Mutations in a nanobody designed against a GFA family protein

The target is a GFA family protein from Pseudomonadota: MVMSEQESRIWYGSCHCGQVKFTVITVLDKVVQCNCSICSKKGVLHHRVKPEQFQLLQGQEALQLYQFDTKEAKHWFCRHCGIHPFSNPRAAPDMISINVCCLDDFELDMVKPEVIPFDGRNWEAAVAKLNQQLNF

The starting nanobody, numbered sequentially along its chain, is: QVQLQESGGGLVQPGGSLRLSCAASGDINIFNILGWYRQSPGKQRELVATISNNGTTYHVYSVKGRFTISRENAKNAWYLQMNSLKPEDTGVYYCHAVDAEARESWGQGTQVTVSS

Predicted complex (target, then binder):
Amino acid sequence: MVMSEQESRIWYGSCHCGQVKFTVITVLDKVVQCNCSICSKKGVLHHRVKPEQFQLLQGQEALQLYQFDTKEAKHWFCRHCGIHPFSNPRAAPDMISINVCCLDDFELDMVKPEVIPFDGRNWEAAVAKLNQQLNF
Amino acid sequence: QVQLQESGGGLVQPGGSLRLSCAASGDINIFNILGWYRQSPGKQRELVATISNNGTTYHVYSVKGRFTISRENAKNAWYLQMNSLKPEDTGVYYCHAVDAEARESWGQGTQVTVSS
């Protein structure tokens, strides 16, 4: 694969009600599908980025934190509309995991990212492989 | 209604340098993201670099290590230092800004031409 054929772009994201708005600068080449209890209920596809690739434009006051179990992962949701636009994942707590369905121009069948399954129900056994697949 | 105006474009030989400036008509602290785009002949406008309101920068792969974005809040301006220029860098360069409402502001563009 020739890496120089894909350049990063700005993606604009939002929750449903629009009070949370953000940007992500990335090549949207990979998404992670986690089978753990919360990700299964969200129906989320994750795209992990570094902090310098992410900018919250507005809605800090609308965001609410949800944590459970070990309280290592941080799940952010809009308290007004319930959408979970991003999280800080347990596997990489200083990174941001974007719910790609919150990116305004995202369509799975047009973008066709590589879908990487993650067995979050067996987290300890699976996490090293995941981090290597994402090059973090 | 902040207006953006680019300057510093021109003709330069391969390996040369140029510094682009974007002058804003008002306070640039209203923007969360400042940036530069370029449009090569026959291609779509593409991102080059960004700088956020906390100073974090991002440069696309093709310019990383050669171009540097910076900002000067006191002058309501931001810049693109372009070193080691290549013919592939030829195009119209636009300054770009995004506010908290995700509203975009664009300059009118400045031509950069890299040729022998």
């Amino acid at each position: 694969m020739v890496m120089s054929e894909q350049e990063s772009r700005i993606w604009y994201g939002s929750c449903h009600c629009g009070q949370v708005k953000f940007t992500v600068i990335t090549v949207l080449d990979k998404v992670v599908q986690c089978n753990c209890s919360i990700c299964s209920k969200k129906g989320v596809l994750h795209h992990r980025v570094k902090p310098e690739q992410f900018q919250l434009l507005q809605g800090q006051e609308a965001l609410q934190l949800y944590q459970f179990d070990t309280k290592e992962a941080k799940h952010w949701f809009c308290r007004h509309c319930g959408i979970h636009p991003f999280s800080n994942p347990r596997a990489a707590p200083d990174m941001i995991s974007i719910n790609v369905c919150c990116l305004d121009d995202f369509e799975l069948d047009m973008v066709k990212p590589e879908v990487i399954p993650f067995d979050g129900r067996n987290w300890e056994a699976a996490v090293a492989k995941l981090n290597q697949q994402l090059n973090f | 209604q902040v207006q953006l105006q680019e300057s510093g474009g021109g003709l330069v030989q391969p390996g040369g340098s140029l510094r682009l400036s974007c002058a804003a008509s008002g306070d640039i602290n209203i923007f969360n993201i400042l940036g530069w785009y370029r449009q090569s002949p026959g291609k779509q406008r593409e991102l080059v670099a960004t700088i956020s309101n906390n100073g974090t920068t991002y440069h696309v792969y093709s310019v990383k290590g050669r171009f540097t974005i910076s900002r000067e809040n006191a002058k309501n301006a931001w810049y693109l230092q372009m070193n080691s220029l290549k013919p592939e860098d030829t195009g119209v360069y636009y300054c770009h800004a995004v506010d908290a409402e995700a509203r975009e502001s664009w300059g009118q563009g400045t031509q950069v031409t890299v040729s022998s």

All structures and binding effects described here are computed predictions, not measurements.

The first design combines N29->S in CDR1 with S52->N in CDR2. Binder N29 has no stable target contact, and S52 only grazes target Q55. If these mutations are made, binding is likely to be better. S29 also lacks a stable contact, whereas N52 packs against and hydrogen-bonds to Q55, which loses its bond to binder N53. The longer amide may reach Q55 more readily than serine, although neither mutation is tested alone. This design becomes the current lead.

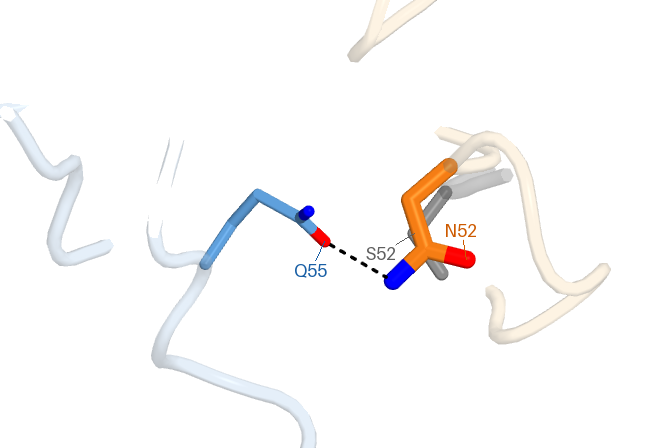
Binder S52->N beside target Q55, with the old side chain in gray, the new one in orange and the target residue in blue. Throughout, dashed lines are the polar contacts of just the one model drawn; only those that persist from model to model count as bonds in the text.

The next design pairs T50->Y and N53->T in CDR2. Binder T50 rests against target I25, while N53 now only brushes target Q55. Swap in both and the nanobody ends up a much weaker binder in the prediction. It cannot be placed reliably on the target, so the pair is dropped. Tyrosine may be too bulky beside I25, but N53->T could also contribute.

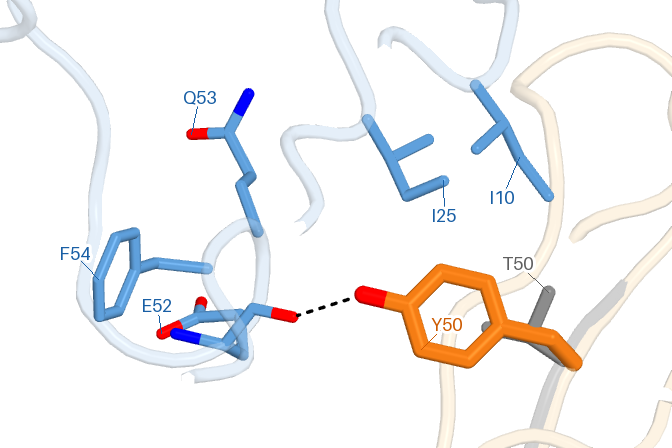
Binder T50->Y with target I10, I25, E52, Q53 and F54.

Y58->G removes a CDR2 side chain that hydrogen-bonds to target S8 and packs against S8, I25 and Q53. Owing to this mutation, the modelled complex weakens sharply, and no dependable binding mode emerges. The ring probably anchors this part of the interface, and glycine may also loosen the backbone. The current lead keeps Y58.

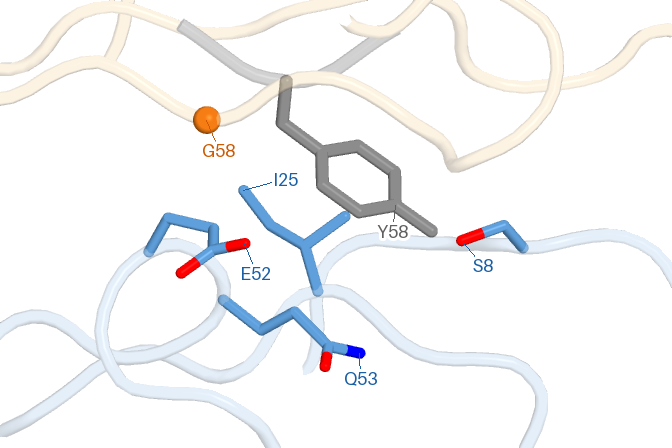
Binder Y58->G with target S8, I25, E52 and Q53.

T57->P changes the adjacent CDR2 residue, which lightly touches target E52. It seems from the model that this variant binds more strongly than the current lead. The contacts do not explain the gain: P57 has no consistent partner, and binder I33 loses a contact with target L57. Proline may instead stiffen the backbone between binder T56 and Y58, both of which meet the target. The mutation is carried forward.

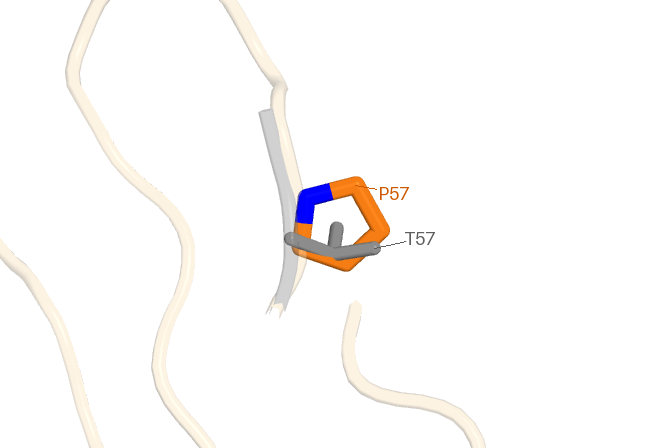
Binder T57->P, with no target residue near enough to be drawn.

N32->K in CDR1 is then combined with V98->I in CDR3. Binder N32 lies against target L57, and V98 against target Y12. If both mutations are made, predicted binding is better. K32 keeps the L57 contact, while I98 reaches target I10 and L57 as well as Y12. Its extra carbon plausibly fills a hydrophobic patch on the target's strands, though the lysine may share the credit. Both join the current lead.

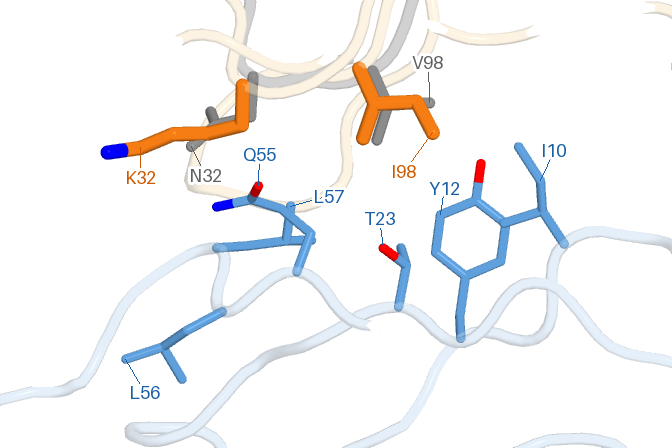
Binder V98->I and N32->K with target I10, Y12, T23, Q55, L56 and L57.

The following design carries K32->V and Y58->F. Binder K32 contacts target L57, and Y58 sits against target S8, I25 and Q53, with a hydrogen bond to S8. Swap in the pair and the nanobody is expected to bind much like the current lead. F58 loses the hydrogen bond but keeps the packing, V32 adds target Q55, and binder I33 regains target L57. The ring appears to matter more than its hydroxyl, unless the added contacts mask a loss. Neither mutation is kept.

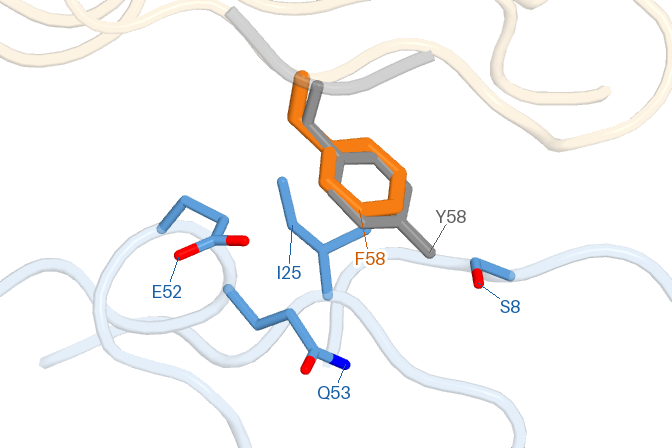
Binder Y58->F with target S8, I25, E52 and Q53.

I33->Y alters a CDR1 residue that packs against target T23 and Q55. Owing to this mutation, the complex is predicted to weaken greatly. Y33 keeps Q55 but trades T23 for target I10 and I25, and binder framework residue L47 loses target R9. The large ring may disturb how neighbouring residues settle on the strands. I33 is retained.

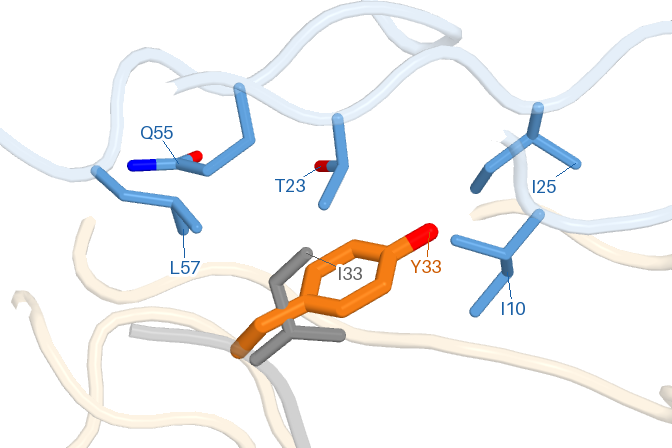
Binder I33->Y with target I10, T23, I25, Q55 and L57.

I33->V is next paired with N53->D. Binder I33 contacts target T23 and Q55, while N53 only skims Q55. In the prediction, this variant seems to bind about as strongly as the current lead. V33 keeps Q55 but loses T23, and D53 remains peripheral. Position 33 apparently tolerates a smaller branched side chain better than a large ring. The current lead is unchanged.

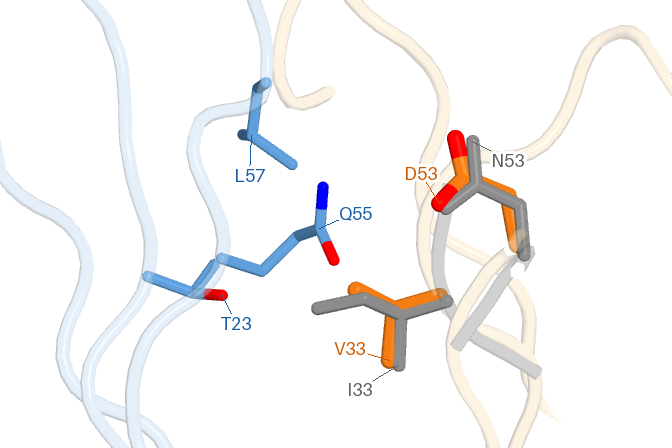
Binder I33->V and N53->D with target T23, Q55 and L57.

Another design joins Y58->L with A100->L in CDR3. Binder Y58 engages target S8, I25 and Q53, and the A100 backbone hydrogen-bonds to target Q58. If both mutations are made, binding is expected to be far poorer. L58 contacts target I25, E52 and Q53 but loses S8, while L100 lacks the backbone bond and merely grazes target L57 and Q58. Binder L47 and I98 also lose target I10, and binder E104 no longer packs against target Y12. These scattered losses suggest a shifted interface, which cannot be assigned to either leucine alone. Both are discarded.

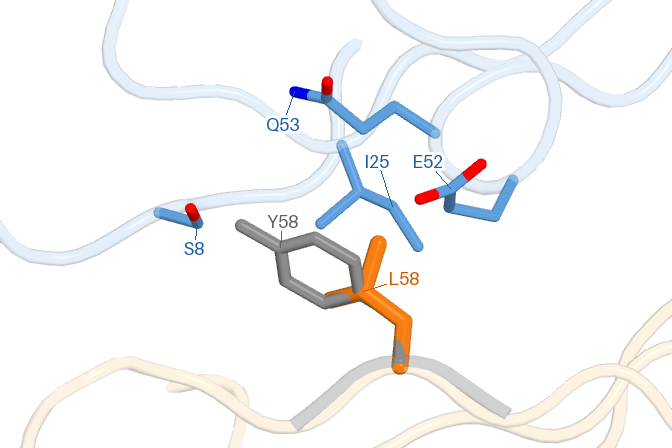
Binder Y58->L with target S8, I25, E52 and Q53.

A100->P, made alone, replaces the alanine whose backbone bonds to target Q58. Swap in proline and computed binding ends up about level with the current lead. P100 loses that bond and makes only glancing contact with target K21, L57 and Q58. The bond may be dispensable, or a stiffer loop may offset its loss. The current lead keeps A100.

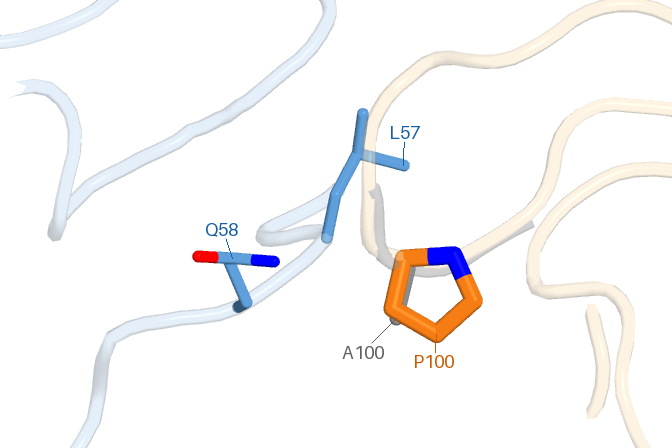
Binder A100->P with target L57 and Q58.

N53->H is then tested with E101->H in CDR3. Both original residues make marginal contacts, N53 with target Q55 and E101 with target K21 and Q58. With these mutations, the modelled complex stays about as stable as before. H53 remains marginal, while H101 gains a hydrogen bond to Q58 as binder A100 loses its own. The exchange plausibly cancels out, and neither histidine is adopted.

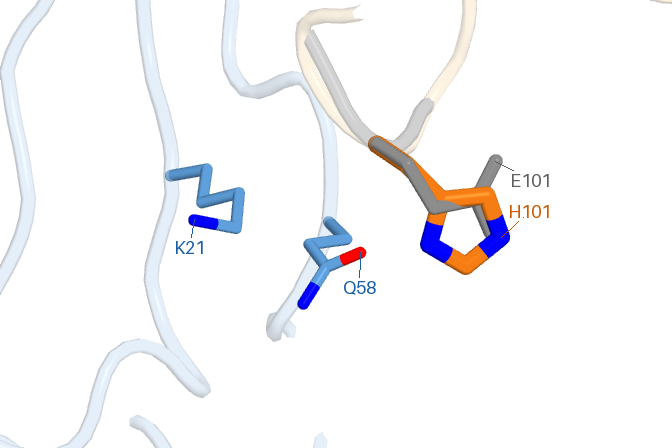
Binder E101->H with target K21 and Q58.

K32->W and N53->E replace residues that respectively rest on target L57 and brush target Q55. It seems from the prediction that this variant binds far less strongly than the current lead. Its position on the target is too uncertain to assign contacts. Tryptophan may crowd a site that accommodates asparagine, lysine and valine, although a contribution from the glutamate cannot be excluded. The pair is set aside.

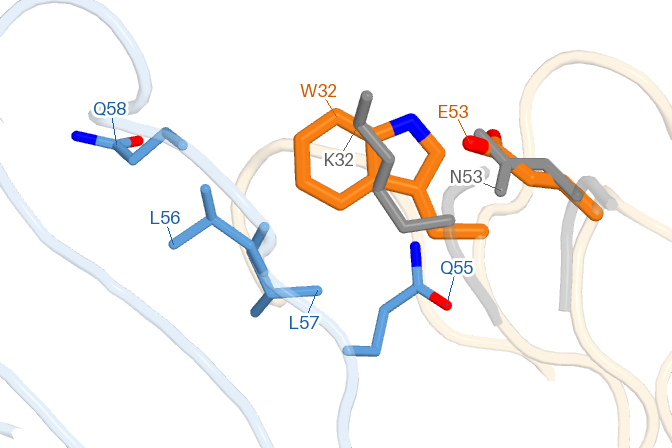
Binder K32->W and N53->E with target Q55, L56, L57 and Q58.

The next design combines P57->N with A100->L. In the current lead, P57 just reaches target E52, and A100 makes its backbone bond to target Q58. If these mutations are made, predicted binding is poorer. N57 still grazes E52, and this time L100 keeps the backbone bond, so the contacts offer no explanation. Lost rigidity at position 57 would fit the earlier gain from proline, but the leucine may also carry a cost. Neither is kept.

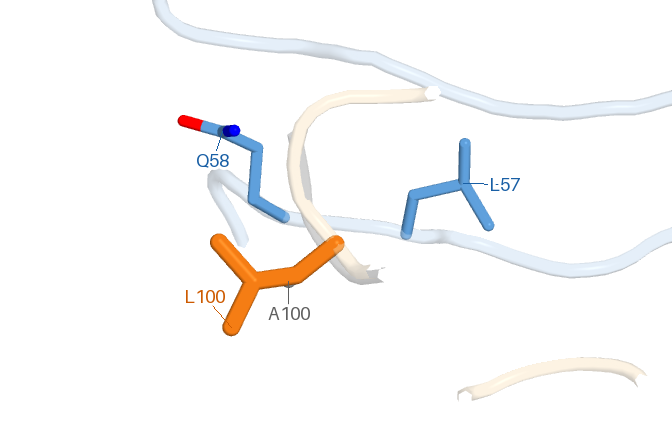
Binder A100->L with target L57 and Q58.

I98->L moves the branch point of the side chain that contacts target I10, Y12 and L57. Swap in leucine and the nanobody ends up a weaker binder in the model. L98 keeps Y12 and L57 but loses I10. Binder L47 shifts from target R9 and I10 to I25, and binder E104 loses its packing against Y12. Because the two side chains are isomers, shape probably matters here in addition to hydrophobicity. I98 stays.

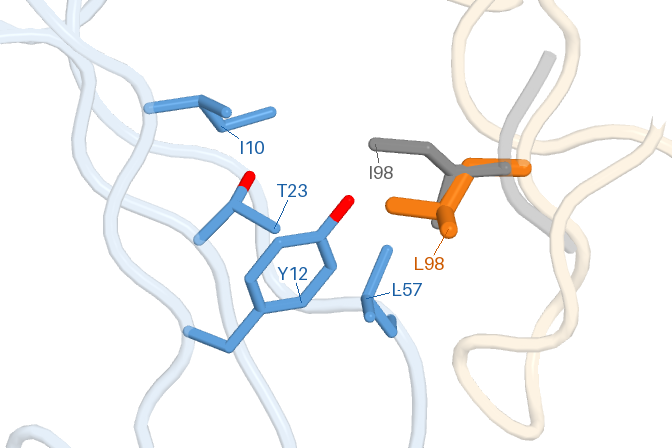
Binder I98->L with target I10, Y12, T23 and L57.

N53->D and N54->D place adjacent acids in CDR2, where N53 lightly touches target Q55 and N54 has no persistent partner. Owing to these mutations, the computed complex weakens. The contacts are essentially unchanged and do not account for this. Since D53 is tolerated alongside V33, the cost may come from D54 or from the doubled charge, perhaps through repulsion from target E52. Both asparagines remain.

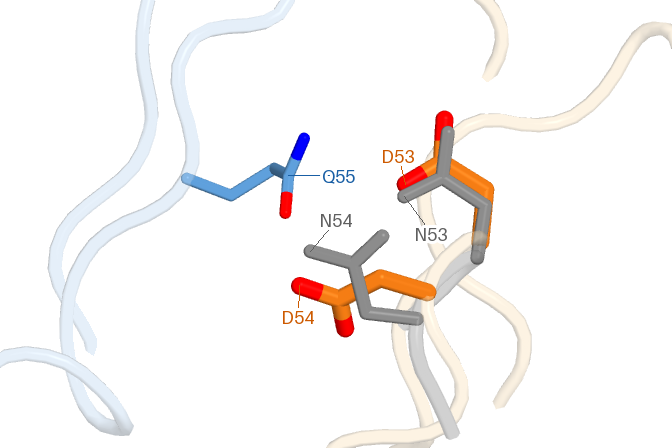
Binder N53->D and N54->D with target Q55.

E104->F replaces a CDR3 residue that both hydrogen-bonds to and lies against target Y12. This variant seems, by prediction, to bind much less strongly than the current lead. No reliable arrangement of the complex is found. A phenylalanine side chain cannot accept a hydrogen bond as glutamate does, and its rigid ring may fit poorly beside Y12. The mutation is not adopted.

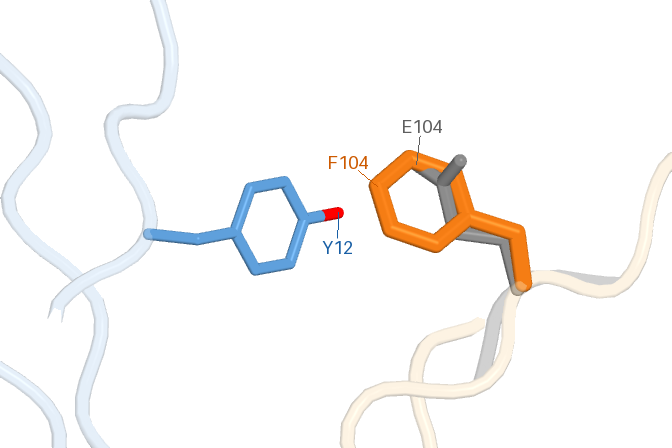
Binder E104->F beside target Y12, with the variant laid onto the current lead's pose.

The best design overall carries N29->S, N32->K, S52->N, T57->P and V98->I. It has a confidently modelled interface and is predicted to bind far better than the starting nanobody.

Its sequence is: QVQLQESGGGLVQPGGSLRLSCAASGDISIFKILGWYRQSPGKQRELVATINNNGTPYHVYSVKGRFTISRENAKNAWYLQMNSLKPEDTGVYYCHAIDAEARESWGQGTQVTVSS

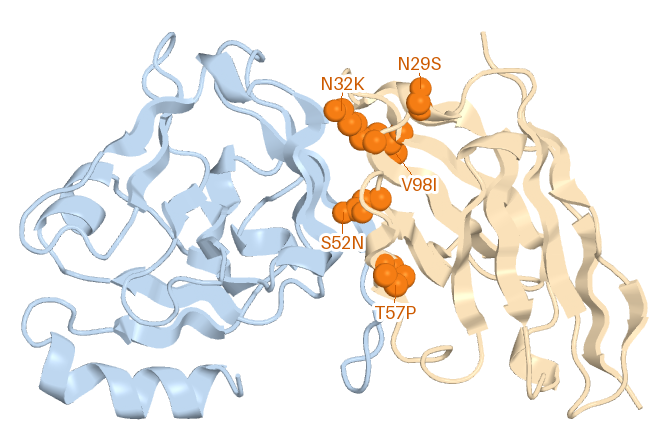
The whole final complex, with the target in pale blue, the binder in pale orange and the side chains that differ from the start as orange spheres.

Against this target, the predictions favor closely fitted packing on the strands, supported by hydrogen bonds. The clearest preferences in the binder are an aromatic ring at 58 against target S8, I25 and Q53, isoleucine at 98 against target I10, Y12 and L57, a compact branched residue at 33 against target Q55, and glutamate at 104 bonding to target Y12. Proline is favored at 57, probably for its backbone constraint. Asparagine at 52, bonding to target Q55, and a small residue at 50, against target I25, also appear suitable, though that evidence comes from paired mutations. The binder framework supplies contacts that no mutation tests directly: L47 with target R9 and I10, and V60, Y61 and S62 with target E7.

The predictions disfavor glycine at binder position 58, tyrosine at 33, leucine at 98 and phenylalanine at 104. With less certainty about the residue responsible, they also argue against large aromatics at 32 or 50, leucine at 58 or 100, and adjacent acids at 53 and 54.